Biochemist: How does a small helical binder grip a patch that mixes greasy side chains with charged ones, much of it on a loop? That is the problem posed by this Gfo/Idh/MocA family oxidoreductase from an unclassified Cenarchaeum.

The target: MRTVLVGVGGWGKNHARVLHDTGTLTAICDADDTLAEQFGAQYKVPYYTDVQNMLYGESFDAAIVATPTKTHFQIGKMLLQSKKHLLLEKPFTYEPAEGRELQSMAKKAGVILTCGYIERFNPAIQTTRNIIQDKTHGDIALLEFHRESNIPVHIKDVGIIHDTAVHDIDTANWLFDQMPQVVFARAGHIRHTHEDFATVMLGYADNRTAILACNWLSPVRSRMFRAALTDAIITGDFITRHVQINDKTAPVTEGEPLKREIDSFLEAIKTNSEPVVTAHQAISVSEIAKAALLSSQRGVPIYLDLR

The starting minibinder: NEAEIARLEGEIQALKAEAIKIIKQLFAVLDAGDPGLEEEEAELVRQHRQVVDRIARKQIELARAKRQ

Structural biologist: The site runs from target Lys290, Ala291, Leu294 and Arg298, which are helical, into a loop spanning Val300 to Asp305. Two binder helices face it. All structures and binding outcomes here are computational estimates, with nothing measured. Each step mutates the parent, the best binder so far.

Biochemist: What comes of Lys16→Arg with Ile55→Met? Both original residues rest against target Tyr303.

Structural biologist: Computed binding goes down, and the binder cannot be placed reliably. Longer, flexible side chains may fit that ring less well.

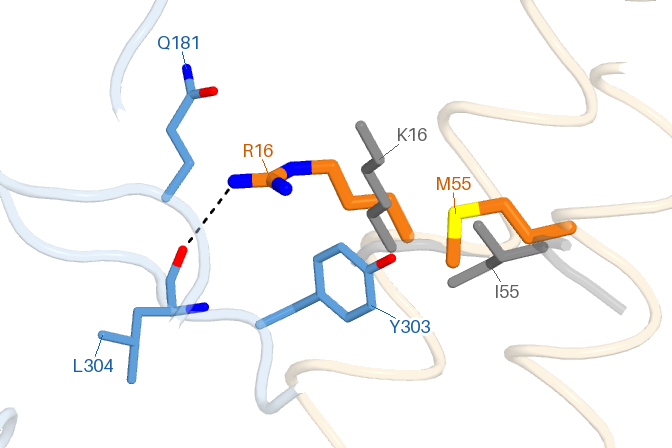
Lys16→Arg and Ile55→Met near target Tyr303 and Leu304, with old side chains gray, new ones orange and target residues blue. Only one of the repeated predictions is pictured each time, with dashes for its possible hydrogen bonds; the text follows the consensus of the predictions, so the two can differ.

Biochemist: Ile20, on the first helix, lies across target Tyr303, Leu304 and Asp305, while Leu26 meets target Leu294. What about Ile20→Met and Leu26→Met?

Structural biologist: Down goes computed binding, with no dependable pose. Methionine is hydrophobic too, but perhaps misses the fit of a branched side chain.

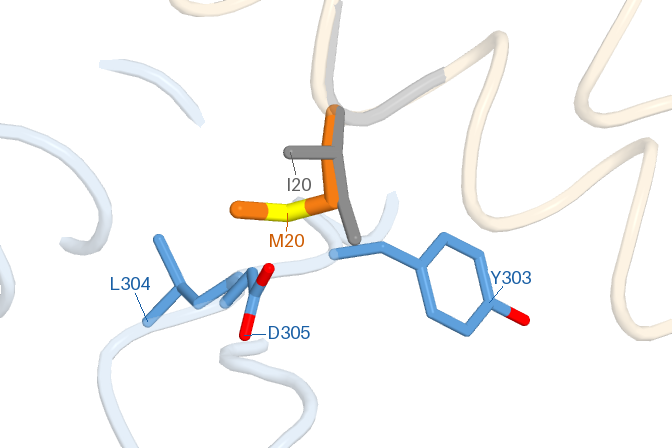
Ile20→Met, overlaid on the parent's pose, beside target Tyr303, Leu304 and Asp305.

Biochemist: And Ile20→Leu at that same loop, with Glu41→Ala? Glu41, on the second helix, forms a salt bridge to target Arg298.

Structural biologist: Computed binding falls, and the placement is uncertain. Alanine cannot pair with arginine, and leucine moves the branch point; either could matter.

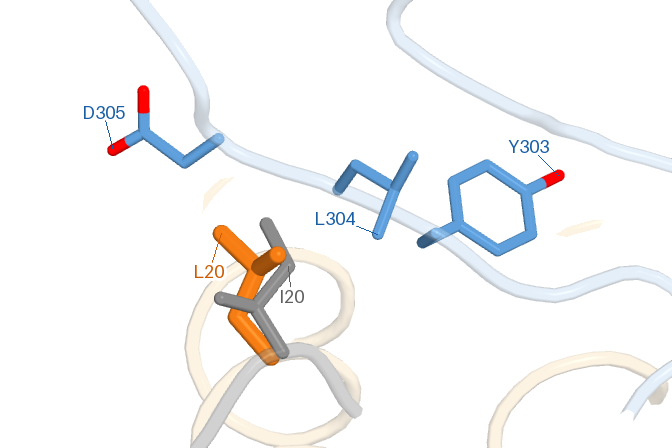
Ile20→Leu beside target Tyr303, Leu304 and Asp305.

Biochemist: Phe27 covers target Lys290, Ala291 and Leu294, and Arg49 hydrogen-bonds to the backbone of target Arg298. How do Phe27→His and Arg49→Ile fare?

Structural biologist: They lower computed binding, leaving no trustworthy pose. A smaller, more polar ring may cover that surface poorly, though its effect is not isolated.

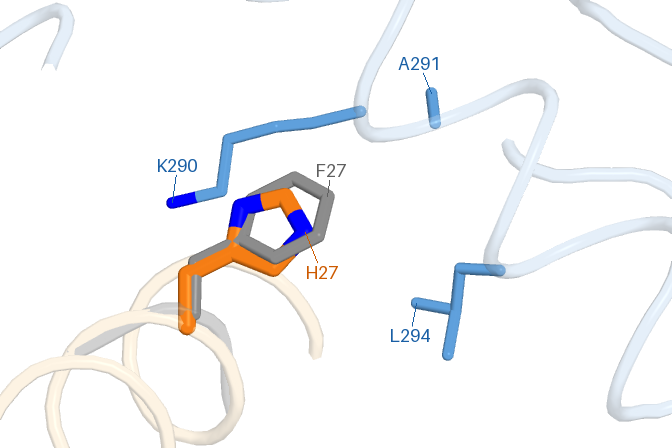
Phe27→His with target Lys290, Ala291 and Leu294.

Biochemist: Take Ala19→Trp and His48→Met. Ala19 grazes target Tyr303, and His48 skims target Val300, Pro301 and Ile302.

Structural biologist: Computed binding goes down, without a clear docking position. Tryptophan might crowd the loop, since a light contact need not mean spare room.

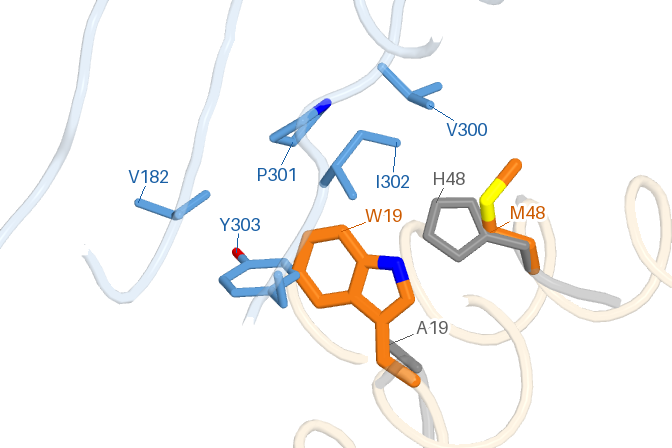
Ala19→Trp and His48→Met, overlaid on the parent's pose, near target Val300 through Tyr303.

Biochemist: What of Leu26→Phe and Val52→Phe, where the parent contacts target Leu294 and Pro301, respectively?

Structural biologist: The pair reduces computed binding, and the arrangement is unresolved. Rigid rings may be too bulky for these spots.

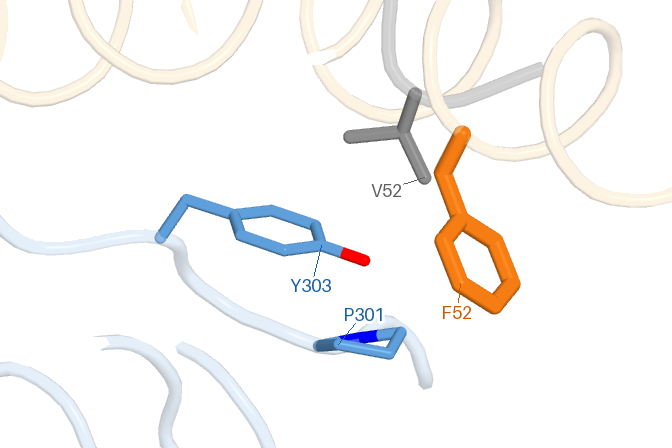
Val52→Phe near target Pro301 and Tyr303.

Biochemist: Suppose Phe27→Tyr, over target Lys290, Ala291 and Leu294, comes with Glu41→Ile, at the bridge to target Arg298.

Structural biologist: Computed binding drops, and no pose is convincing. Losing the acid is a plausible cause, as with Glu41→Ala.

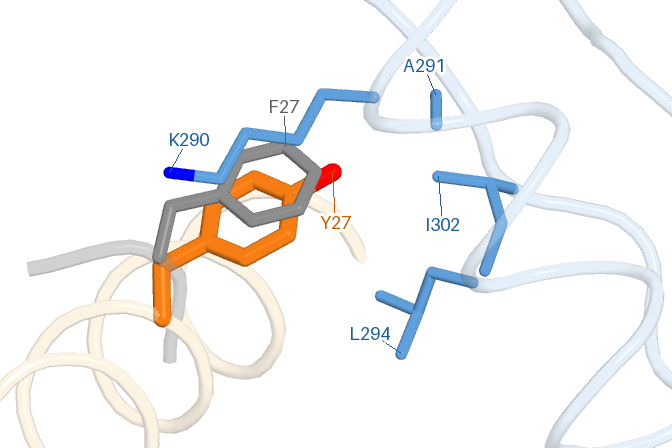
Phe27→Tyr among target Lys290, Ala291, Leu294 and Ile302.

Biochemist: And Phe27→Tyr on that same patch with Lys16→Ile, where the lysine leans on target Tyr303?

Structural biologist: Computed binding goes up, and both mutations enter the parent. Ile16 sits against target Tyr303, and Tyr27 against target Lys290 and Leu294. A compact hydrocarbon may suit the target's ring better than lysine. Tyr27 is evidently acceptable, which points toward Glu41→Ile in the previous step.

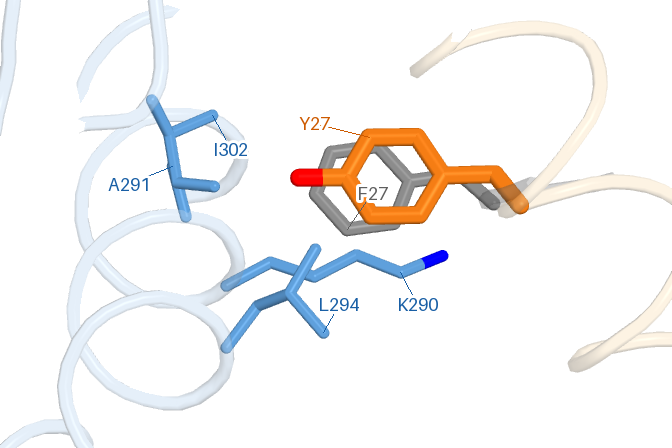
Phe27→Tyr beside target Lys290, Ala291, Leu294 and Ile302.

Biochemist: Leu30 brushes target Leu294 and Arg298, while Arg49 bonds to the latter's backbone. What follows from Leu30→Ile and Arg49→Glu?

Structural biologist: A rise in computed binding, so both are kept. Ile30 just reaches target Leu294, and Glu49 only grazes target Arg298, without the hydrogen bond. An acid near that arginine could help, but these slight contacts do not really explain the gain.

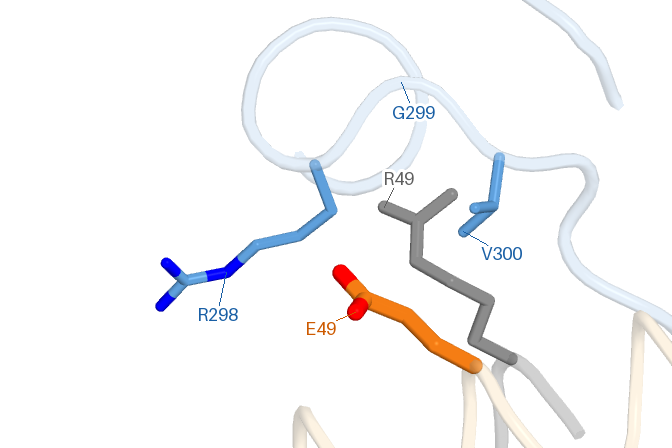
Arg49→Glu near target Arg298, Gly299 and Val300.

Biochemist: Now Ile23→Val and Glu38→Ala. Ile23 presses on target Ile302; Glu38 has no consistent target partner.

Structural biologist: Computed binding goes up, making this the parent. Val23 retains the contact, and Ala38 gains none. Valine might fit more easily, or alanine might steady its helix; the contacts leave it open.

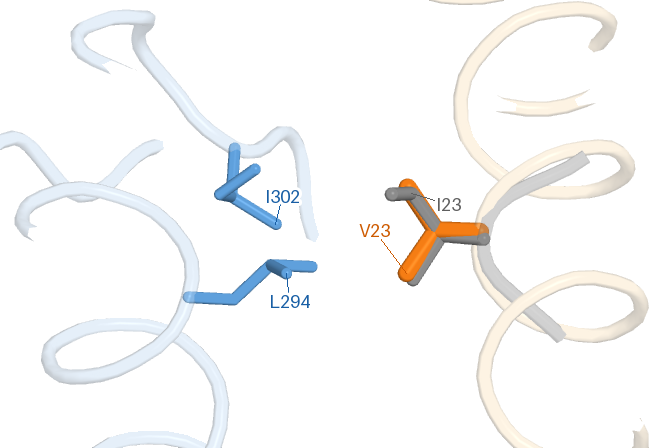
Ile23→Val near target Leu294 and Ile302.

Biochemist: What about Val45→Asp with Glu49→Arg? Val45 rests against target Arg298, and Glu49 lightly meets target Arg298 and Val300.

Structural biologist: Computed binding climbs, and both carry forward. Asp45 keeps the packing and adds a salt bridge to target Arg298, while the restored Arg49 lies against target Val300. The new charge pair is a likely contributor, and may make an acid at 49 unnecessary.

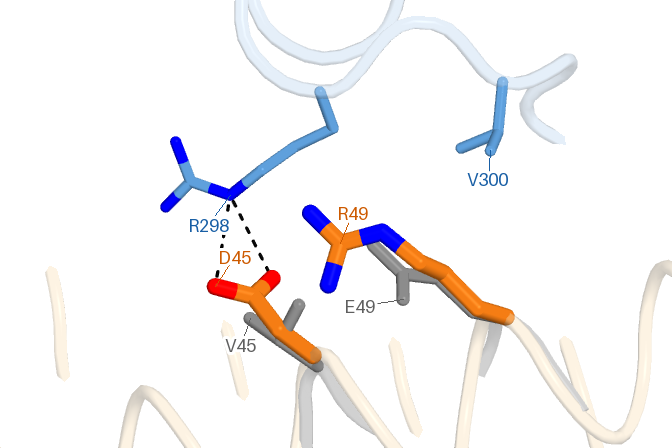
Val45→Asp and Glu49→Arg with target Arg298 and Val300.

Biochemist: Consider Ile16→Arg and Glu41→Trp, replacing a contact with target Tyr303 and a bridge to target Arg298.

Structural biologist: Computed binding goes down sharply. Arg16 still meets target Tyr303, and Trp41 lies against target Arg298, but that bridge is gone and Asp45 loses its packing there. Bulk apparently substitutes poorly for charge, and Arg16 may add to the cost.

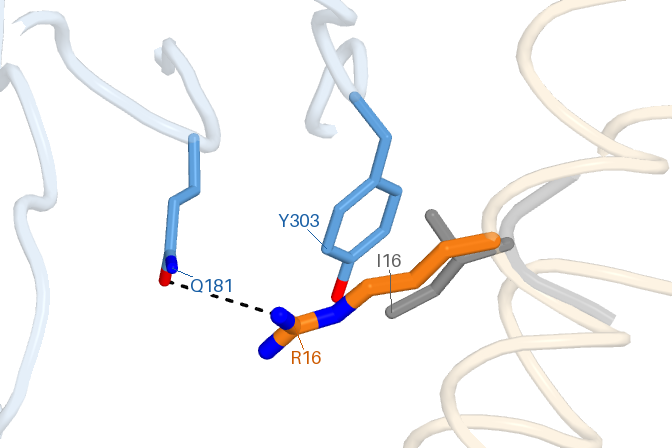
Ile16→Arg near target Gln181 and Tyr303.

Biochemist: How about Asp45→Tyr and Gln59→Phe? Asp45 nestles against target Arg298 and pairs with its charge; Gln59 skims target Tyr303.

Structural biologist: There is a steep fall in computed binding, and no reliable placement. Tyrosine removes a salt bridge and may crowd the arginine, though Phe59 could also contribute.

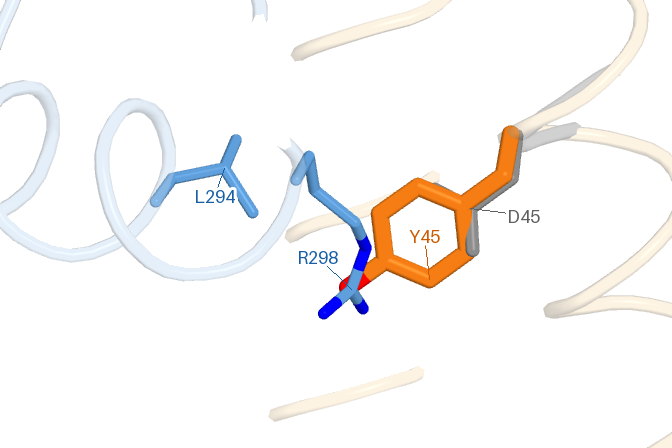
Asp45→Tyr, overlaid on the parent's pose, near target Leu294 and Arg298.

Biochemist: And Val23→Ser, next to target Ile302, with Glu41→Lys, at the bridge to target Arg298?

Structural biologist: Computed binding plunges, and the pose is undetermined. Serine offers little hydrophobic surface, and lysine would be expected to repel the arginine.

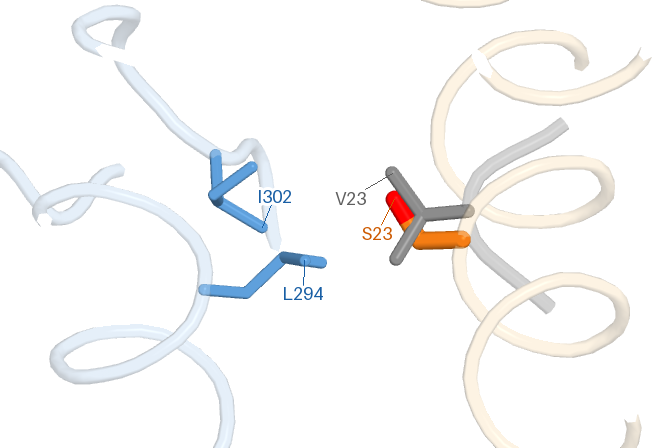
Val23→Ser near target Leu294 and Ile302.

Biochemist: Ile20 spans target Tyr303 through Asp305, and Gln59 glances off target Tyr303. What do Ile20→Thr and Gln59→His do?

Structural biologist: They take computed binding far down. Thr20 trades its packing for a hydrogen bond to the backbone of target Asp305, and His59 finds no lasting partner. Ile16 picks up target Leu304 and Asp305, and Val52 reaches target Tyr303, but these gains seemingly cannot replace isoleucine's coverage.

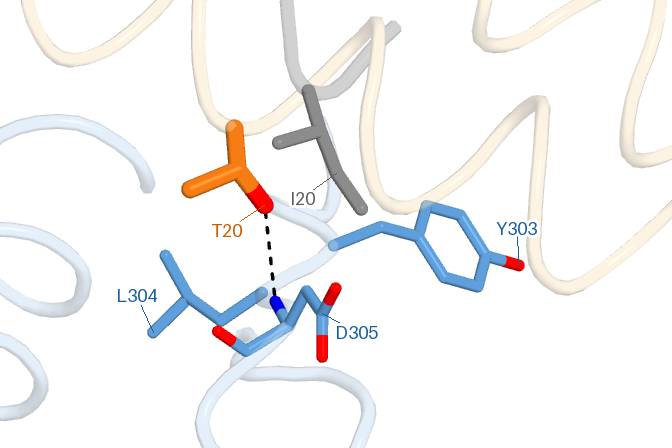
Ile20→Thr beside target Tyr303, Leu304 and Asp305.

Biochemist: What happens with Ile16→Phe, against target Tyr303, and Glu41→Gln, at the salt bridge with target Arg298?

Structural biologist: Computed binding goes down a long way. Phe16 still contacts the tyrosine, but Gln41 holds no stable contact. Glutamine has nearly glutamate's shape, suggesting that charge matters, although Phe16 may share responsibility.

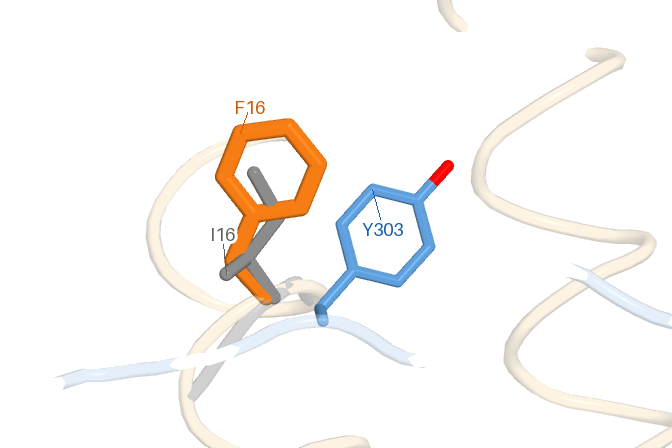
Ile16→Phe beside target Tyr303.

Biochemist: Which design comes out best overall?

Structural biologist: The parent from step eleven: NEAEIARLEGEIQALIAEAIKIVKQLYAVIDAGDPGLAEEEAELDRQHRQVVDRIARKQIELARAKRQ

It carries Lys16→Ile, Ile23→Val, Phe27→Tyr, Leu30→Ile, Glu38→Ala and Val45→Asp. Its computed binding is far above the starting design's, and its interface is confidently predicted.

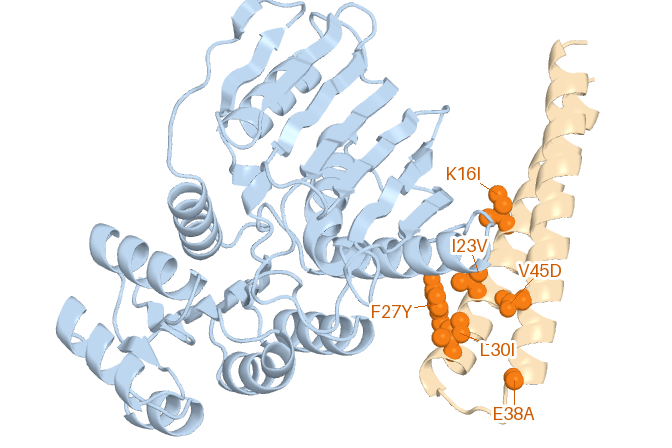
The final complex, with the target pale blue, the binder pale orange and side chains that differ from the start as orange spheres.

Biochemist: So what does this target want from a binder?

Structural biologist: The predictions favor branched hydrophobic side chains along the target's loop: binder Ile16 and Ile55 at Tyr303, Ile20 across Tyr303 to Asp305, Val23 at Ile302, and Val52 at Pro301. Binder Arg49 rests on target Val300, though glutamate is tolerated there. Binder Tyr27 covers target Lys290 and Leu294 and hydrogen-bonds to the backbone of target Ala291.

They also favor acids opposite the target's positive charges: binder Asp31 at Lys290, and Glu41 and Asp45 at Arg298. Every variant lacking Glu41 or Ile20 has lower computed binding, so the predictions argue against replacing either. They also discourage new bulky rings at binder positions 16, 19, 26, 45 and 52, and a small polar residue at 23. Since mutations come in pairs, each single-position preference remains an inference.